User: What chemical problem does this site on the Hyphomicrobiales acyl-CoA thioesterase pose?

Model: A binder has to cover hydrophobic side chains on a sheet and a nearby helix, while satisfying exposed backbone groups and positive charges around them. All structures and outcomes here are computed, and none has been checked by experiment.

User: The target sequence is: MTDETWIETARIMVYPTDCDAQNHLNIAGYMRVFDIAIFQLFFRLGYTIVDLETQSIGWADVSHQISYLKEVKSGWPLFVRSAVVKIGRSSVGSVHEIVVEGTGEVAARLQATTVQFDLSARASLPVLDSVKNAAQERFASRLQAIPSAS

The starting 93-residue minibinder is: HERSLSEENLEILVAAFMSILEEAVEEGDREDAYRIVKHVVDNGFVSFNGIPFKPSREDLKRALEKVLRKAEKEGRDIAAEIVEEVLEELESQ

A model of the two together, with the target as the first chain:
Amino acid sequence: MTDETWIETARIMVYPTDCDAQNHLNIAGYMRVFDIAIFQLFFRLGYTIVDLETQSIGWADVSHQISYLKEVKSGWPLFVRSAVVKIGRSSVGSVHEIVVEGTGEVAARLQATTVQFDLSARASLPVLDSVKNAAQERFASRLQAIPSAS
Amino acid sequence: HERSLSEENLEILVAAFMSILEEAVEEGDREDAYRIVKHVVDNGFVSFNGIPFKPSREDLKRALEKVLRKAEKEGRDIAAEIVEEVLEELESQ
Repeated sequence: MTDETWIETARIMVYPTDCDAQNHLNIAGYMRVFDIAIFQLFFRLGYTIVDLETQSIGWADVSHQISYLKEVKSGWPLFVRSAVVKIGRSSVGSVHEIVVEGTGEVAARLQATTVQFDLSARASLPVLDSVKNAAQERFASRLQAIPSAS
Repeated sequence: HERSLSEENLEILVAAFMSILEEAVEEGDREDAYRIVKHVVDNGFVSFNGIPFKPSREDLKRALEKVLRKAEKEGRDIAAEIVEEVLEELESQ
């Protein structure tokens, strides 16, 4: 537990409009929460509104691998914790967990691959130095724990 | 009545696949690149700057064919092999 570094990237309550007929958070609701968490992770690592609006720098999520572990209901408080687990030249691998506040149970887990993009040129870019440096500093133990291929 | 992806959105998909393939080959992790590309093909879901869109099967085929041509032109044999394998599986479904 204390060996793993996380950043809290979202804190929400489940709203009825995001639930299915059984009063459980629906798939679109989970995806919206994860999308928020991914954006917040990058902002917490130094990606800025200036990068987006002035330099047209954004990203493409190319893989969302989600495990749904526990149903959650309208009115339940959730938080999301996120971490960087891989930094490529133009991509970031991240993990996110939606946690039920109070019980500590993980309701869903996402493994995501995201590519840095020049939105006007529609081409990939190297990960911003600010983001890469912050991720390497904050998640050093996670990034150093990945074994080299022999 | 469905429409194919705009050429601009297709270019985004091509660039993203190229980037992941190139990185995986450089890192020696071709199985991971295969799984990521295959996952997009099987689930058909991509998000661009927070806006989700779902490439059609034809859009995915077009994107992978462009990636294959780029990889062959640039001499990226391992990336080309991965794309050929995914294309064969896409066509068999």

What does the binder substitution His39Asn do?

Model: His39, on the second helix, hydrogen-bonds to the backbone of target His64 and rests against that residue and Gln65. The substitution is predicted to be beneficial, making this variant the current lead. Asparagine keeps the backbone bond and adds one to target Ser63, so a compact amide may suit this polar strand.

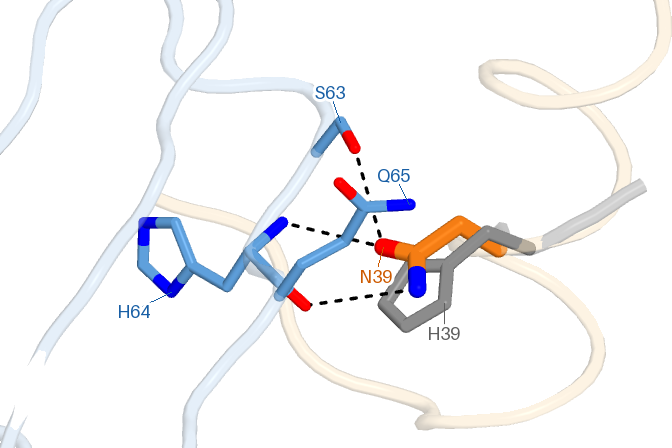
His39Asn near target Ser63, His64 and Gln65, with the old side chain gray, the new one orange and target residues blue. Throughout, dashed lines are the polar contacts of just the one model drawn; the discussion ignores those that don't recur across predictions.

User: What about Glu26Arg + Asp32Tyr + Ile36Val + Ser47Pro?

Model: Glu26 and Asp32 form salt bridges with target Arg89 and Lys86, Ile36 contacts target Thr113, and Ser47 pairs backbones with target Asp61. Predicted binding is greatly reduced, and no reliable pose emerges. Arginine would face a like charge and proline lacks the backbone NH for strand pairing, though neither effect is isolated.

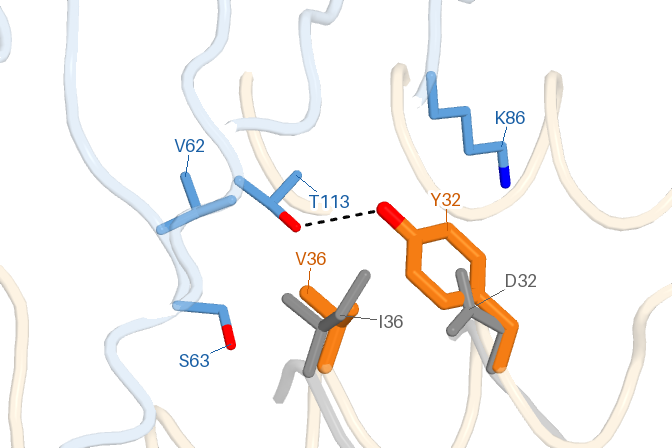
Ile36Val and Asp32Tyr with target Val62, Ser63, Lys86 and Thr113.

User: And Ile20Val?

Model: Ile20, on the first helix, lies against target Val62 and Val115. Shortening it is predicted to be neutral, so the lead stays. Valine only grazes these residues, suggesting that the extra carbon is dispensable here.

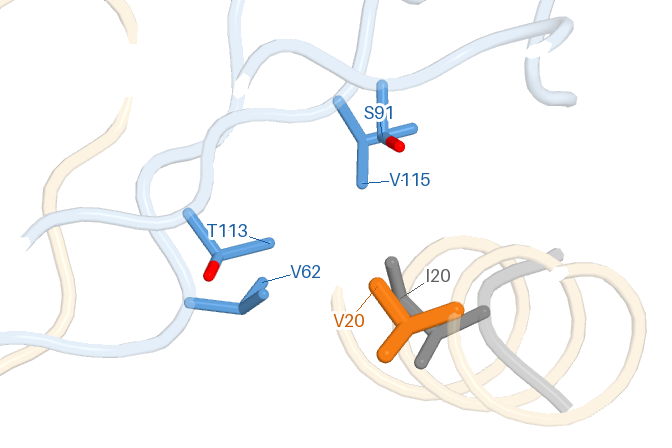
Ile20Val with target Val62, Ser91, Thr113 and Val115.

User: How does Glu8Tyr + Glu11Lys + Ile36Phe + Asn49Thr fare?

Model: Glu8 forms a salt bridge with target Arg122, Glu11 has no stable contact, and Ile36 meets target Thr113. Asn49 bonds to the backbone of target Trp59 and touches Phe39 and Leu119. The modelled interaction gets much weaker. Thr49 keeps the backbone bonds and Phe36 reaches more of the sheet, but the bridges to target Arg122 and Lys86 disappear. Lys11 also puts positive charge beside that arginine, so electrostatics may contribute.

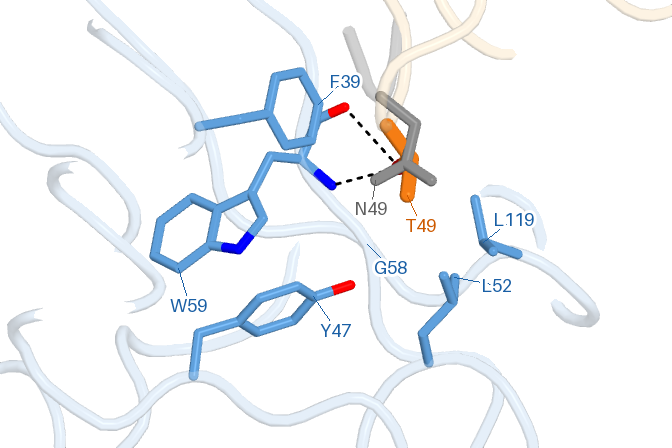
Asn49Thr with target Phe39, Tyr47, Leu52, Gly58, Trp59 and Leu119.

User: What happens with Leu10Met + Ile20Val + Ile36Val?

Model: Leu10 has no lasting target contact, while the isoleucines cover target Val62, Val115 and Thr113. The combination is computed to be unfavorable. Met10 stays off the interface and both valines make only glancing contact. Trimming two neighboring side chains may loosen the packing more than trimming one.

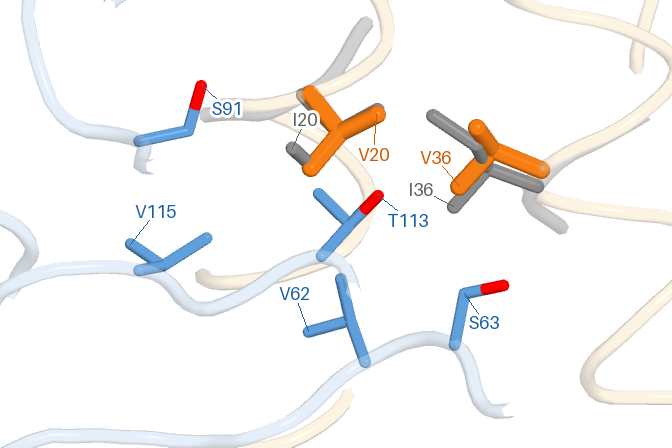
Ile20Val and Ile36Val with target Val62, Ser63, Ser91, Thr113 and Val115.

User: And Ala15Ser + Asn43Phe + Phe48Ile?

Model: Ala15 sits against target Phe117, Asn43 brushes target His64, and Phe48 contacts target Ala60. This set is predicted to strengthen binding and becomes the current lead. Ser15 keeps its predecessor's contact and Ile48 touches only lightly, while Phe43 settles against target Met31, His64 and Ile66. Covering that largely hydrophobic patch could explain the gain, but the substitutions are not separated.

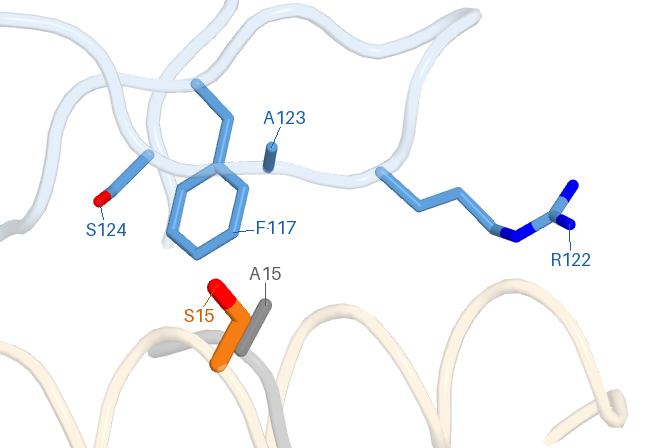
Ala15Ser with target Phe117, Arg122, Ala123 and Ser124.

User: What does Ala16Leu + Arg35Gln + Phe53Tyr + Lys66Gln do?

Model: Ala16 nestles against target Val115 and Phe117, Arg35 skims target Gln65, and the other two lack steady contacts. The result is predicted to be strongly deleterious. Leu16 additionally reaches target Ala60 and Val62, but binder Ser15 and Ile20 lose packing. The larger side chain may prop the helix off the sheet.

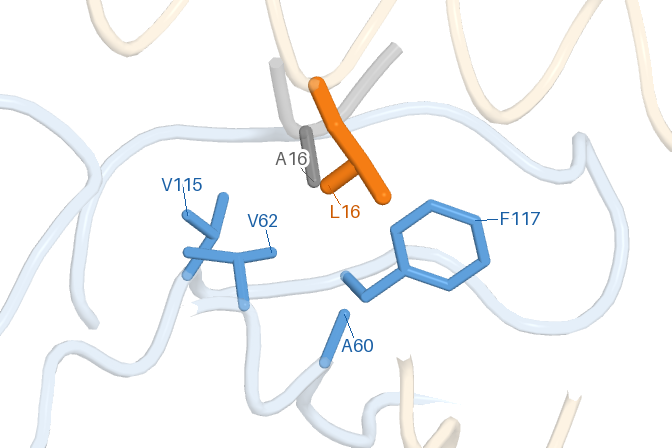
Ala16Leu with target Ala60, Val62, Val115 and Phe117.

User: How about Asp32Tyr + Ala33Gly + Val40Phe + Pro52Leu?

Model: Asp32 pairs with target Lys86, Ala33 has no stable contact, Val40 grazes target Val62, and Pro52 grazes target Asp35. Predicted binding is improved, and this variant takes over as the current lead. Tyr32 lies along the lysine and Leu52 meets target Met31, as does binder Phe45 now. Gly33 and Phe40 add little direct contact. Better burial of the methionine may help offset the lost salt bridge.

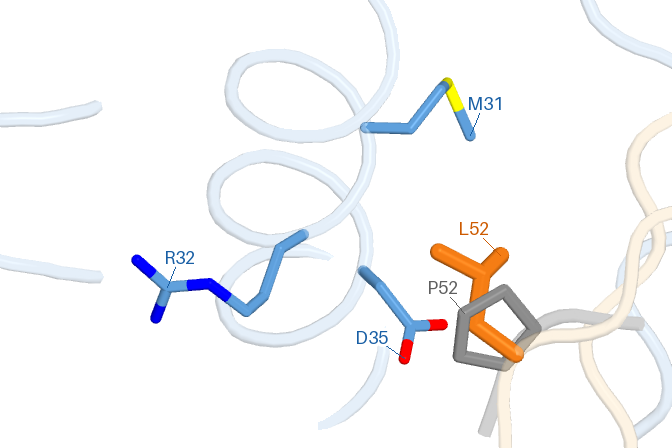
Pro52Leu with target Met31, Arg32 and Asp35.

User: And Ala16Val + Ser19Gln + Ser47His?

Model: Ala16 contacts target Val115, Ser19 hydrogen-bonds to target Ser124, and Ser47 bonds to target Asp35 while pairing with the Asp61 backbone. The set is predicted to weaken binding sharply, leaving no dependable pose. All three side chains grow, so crowding is plausible, but there are no contacts to confirm it.

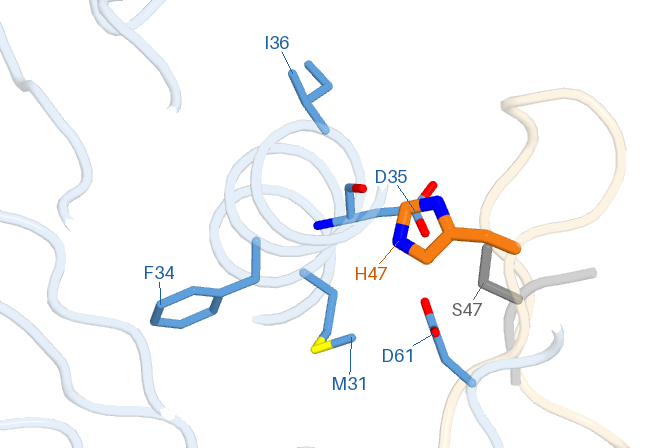
Ser47His, overlaid on the earlier design's pose, with target Met31, Phe34, Asp35, Ile36 and Asp61.

User: What comes of Glu8Gln + Ile12Val + Val46Leu?

Model: Glu8 bridges to target Arg122, Ile12 lies against that arginine and Phe117, and Val46 lightly touches the target strand around Val62. This variant is computed to be highly unfavorable. Gln8 and Val12 retain their packing partners and Leu46 remains peripheral, but the salt bridge goes and binder Ile36 loses contacts. Neutralizing the glutamate may be part of the cost.

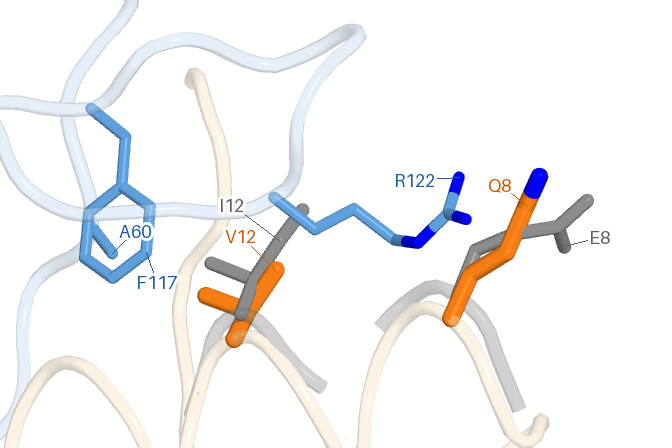
Ile12Val and Glu8Gln with target Ala60, Phe117 and Arg122.

User: What about Ile36Val alone?

Model: Ile36 now packs against target Ser63 and Thr113, with a hydrogen bond from its backbone to the serine. Predicted binding is essentially unchanged, and the lead keeps isoleucine. Valine preserves these contacts, so either branched side chain seems adequate in this setting.

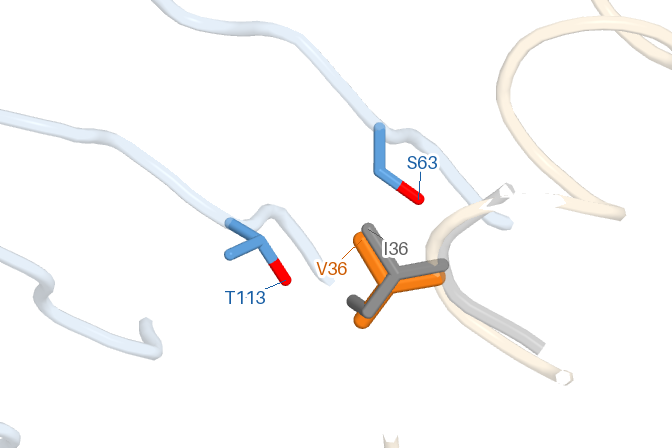
Ile36Val with target Ser63 and Thr113.

User: And Glu23Met?

Model: Glu23, on the first helix, hydrogen-bonds to target Ser91 and the backbone of Arg89 and Ser90. Replacing it makes the modelled interaction far weaker. Methionine touches target Lys86 and Gly88 but makes none of those bonds. As this is a lone substitution, it strongly suggests that the loop needs the carboxylate as an acceptor.

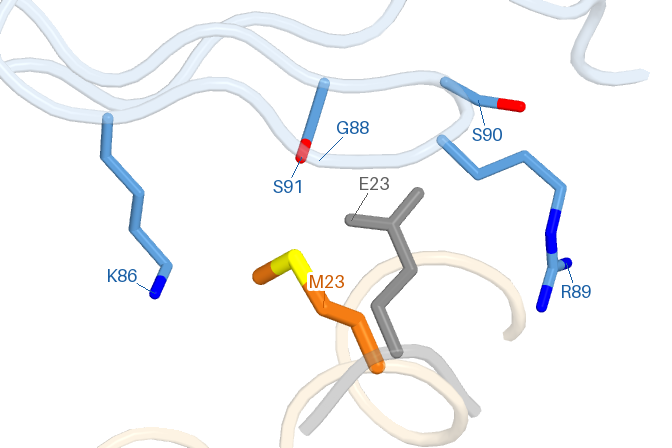
Glu23Met with target Lys86, Gly88, Arg89, Ser90 and Ser91.

User: How does Glu11Asp + Leu13Val + Phe45Leu + Ile48Arg do?

Model: Glu11 rests on target Arg122, Leu13 brushes target Val62, and Ile48 contacts target Phe117. Phe45 covers target Met31 and bonds through its backbone to His64. The change is predicted to be markedly deleterious. Asp11 gains a salt bridge and Leu45 still reaches the methionine, but Val13 loses touch, Arg48 leaves Phe117, and binder Phe43 loses target Met31 and Ile66. Lost hydrophobic packing probably outweighs the new charge pair.

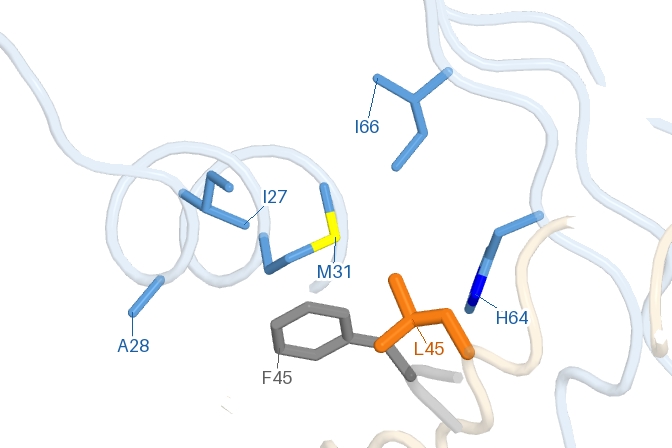
Phe45Leu with target Ile27, Ala28, Met31, His64 and Ile66.

User: What about Ser15Ile + Asp29Ser + Phe40Glu + Val46Tyr?

Model: Ser15 touches target Ala123 and bonds to the Ser124 backbone, Asp29 has no steady partner, and Phe40 and Val46 skim the target strand near Val62. Predicted binding is much reduced. Ile15 lacks the hydrogen bond, and binder Glu8 and Ile12 lose packing against target Arg122, perhaps displaced by its bulk. Glu40 bonds to target His64, but partly burying a charge may be costly.

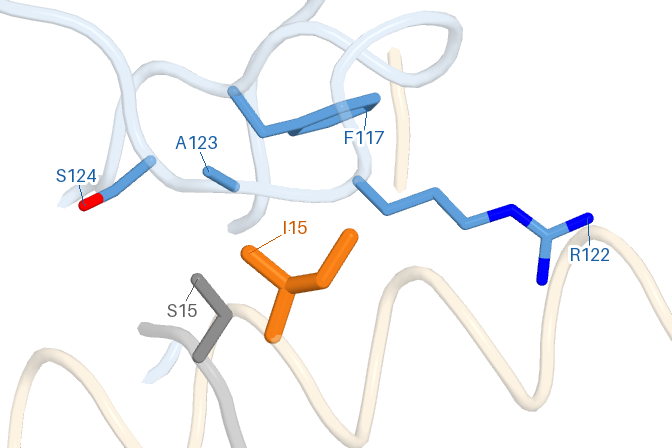
Ser15Ile with target Phe117, Arg122, Ala123 and Ser124.

User: And Glu2Ile?

Model: Glu2, at the binder's N-terminus, has no regular contact with the target. The substitution is predicted to be neutral and is not kept. Isoleucine finds no partner either, which probably explains the indifference.

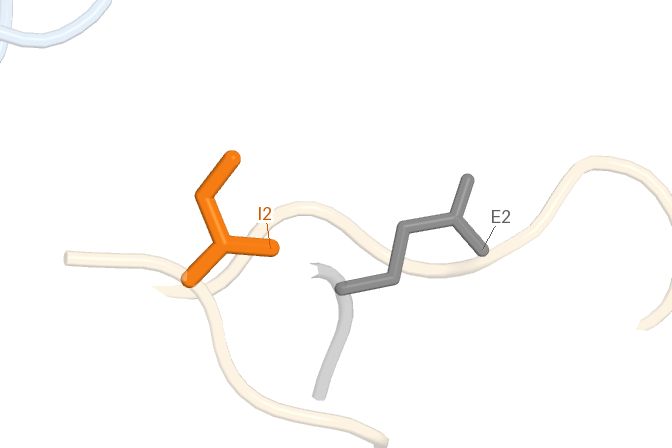
Glu2Ile, with the old binder overlaid on the new pose and no target residue near enough to draw.

User: What does Asp29Arg + Ile36Ala + Ile51Arg + Leu52Phe do?

Model: Asp29 lacks a stable contact, Ile36 meets target Ser63 and Thr113, Ile51 grazes target Asp35, and Leu52 covers target Met31. Together the substitutions are computed to be very unfavorable. Ala36 hardly reaches the sheet, and neither arginine finds a firm partner. Phe52 spreads onto target Arg32 and Asp35, while binder Phe43 loses target Met31 and Ile66. Underfilling one spot and crowding another may both contribute.

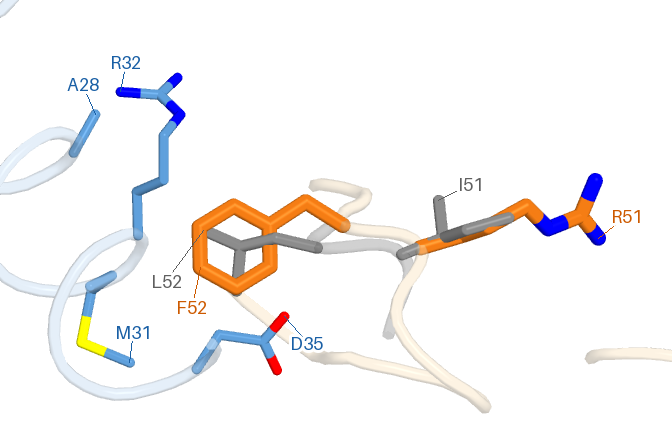
Leu52Phe and Ile51Arg with target Ala28, Met31, Arg32 and Asp35.

User: Which design is best overall?

Model: The best carries His39Asn + Ala15Ser + Asn43Phe + Phe48Ile + Asp32Tyr + Ala33Gly + Val40Phe + Pro52Leu. Its interface is modelled with confidence, and predicted binding is far better than at the start.

Its sequence is: HERSLSEENLEILVSAFMSILEEAVEEGDREYGYRIVKNFVDFGFVSINGILFKPSREDLKRALEKVLRKAEKEGRDIAAEIVEEVLEELESQ

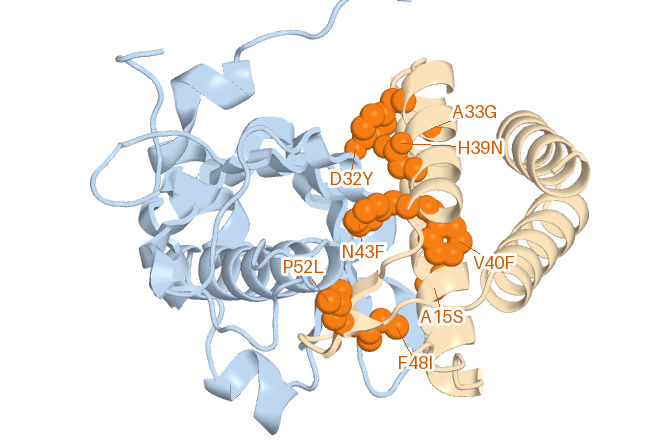
The final complex, with the target pale blue, the binder pale orange and side chains that differ from the start as orange spheres.

User: So what does this target want from a binder?

Model: The predictions most clearly favor glutamate at binder position 23, bonded to the target loop from Arg89 to Ser91. Asparagine is also preferred over histidine at 39, though its bond to target Ser63 does not persist in the final model.

The remaining lessons rest mostly on grouped substitutions. The models favor acids at binder positions 8, 22, 26 and 27, facing target Arg122, Arg89 and Lys86. They favor hydrophobic cover from binder Phe43, Phe45 and Leu52 over target Met31, and from Ile12 and Ile48 over target Phe117. Branched aliphatic side chains suit binder positions 20 and 36, small ones suit 15, 16, 19 and 47, and the backbone at 47 and 49 pairs with target Asp61 and Trp59.

The predictions argue against removing the carboxylates at 8 or 23, enlarging those small residues, shortening 20 and 36 together, placing proline in the pairing strand, or adding positive charge beside the target's arginines and hydrophobic patches.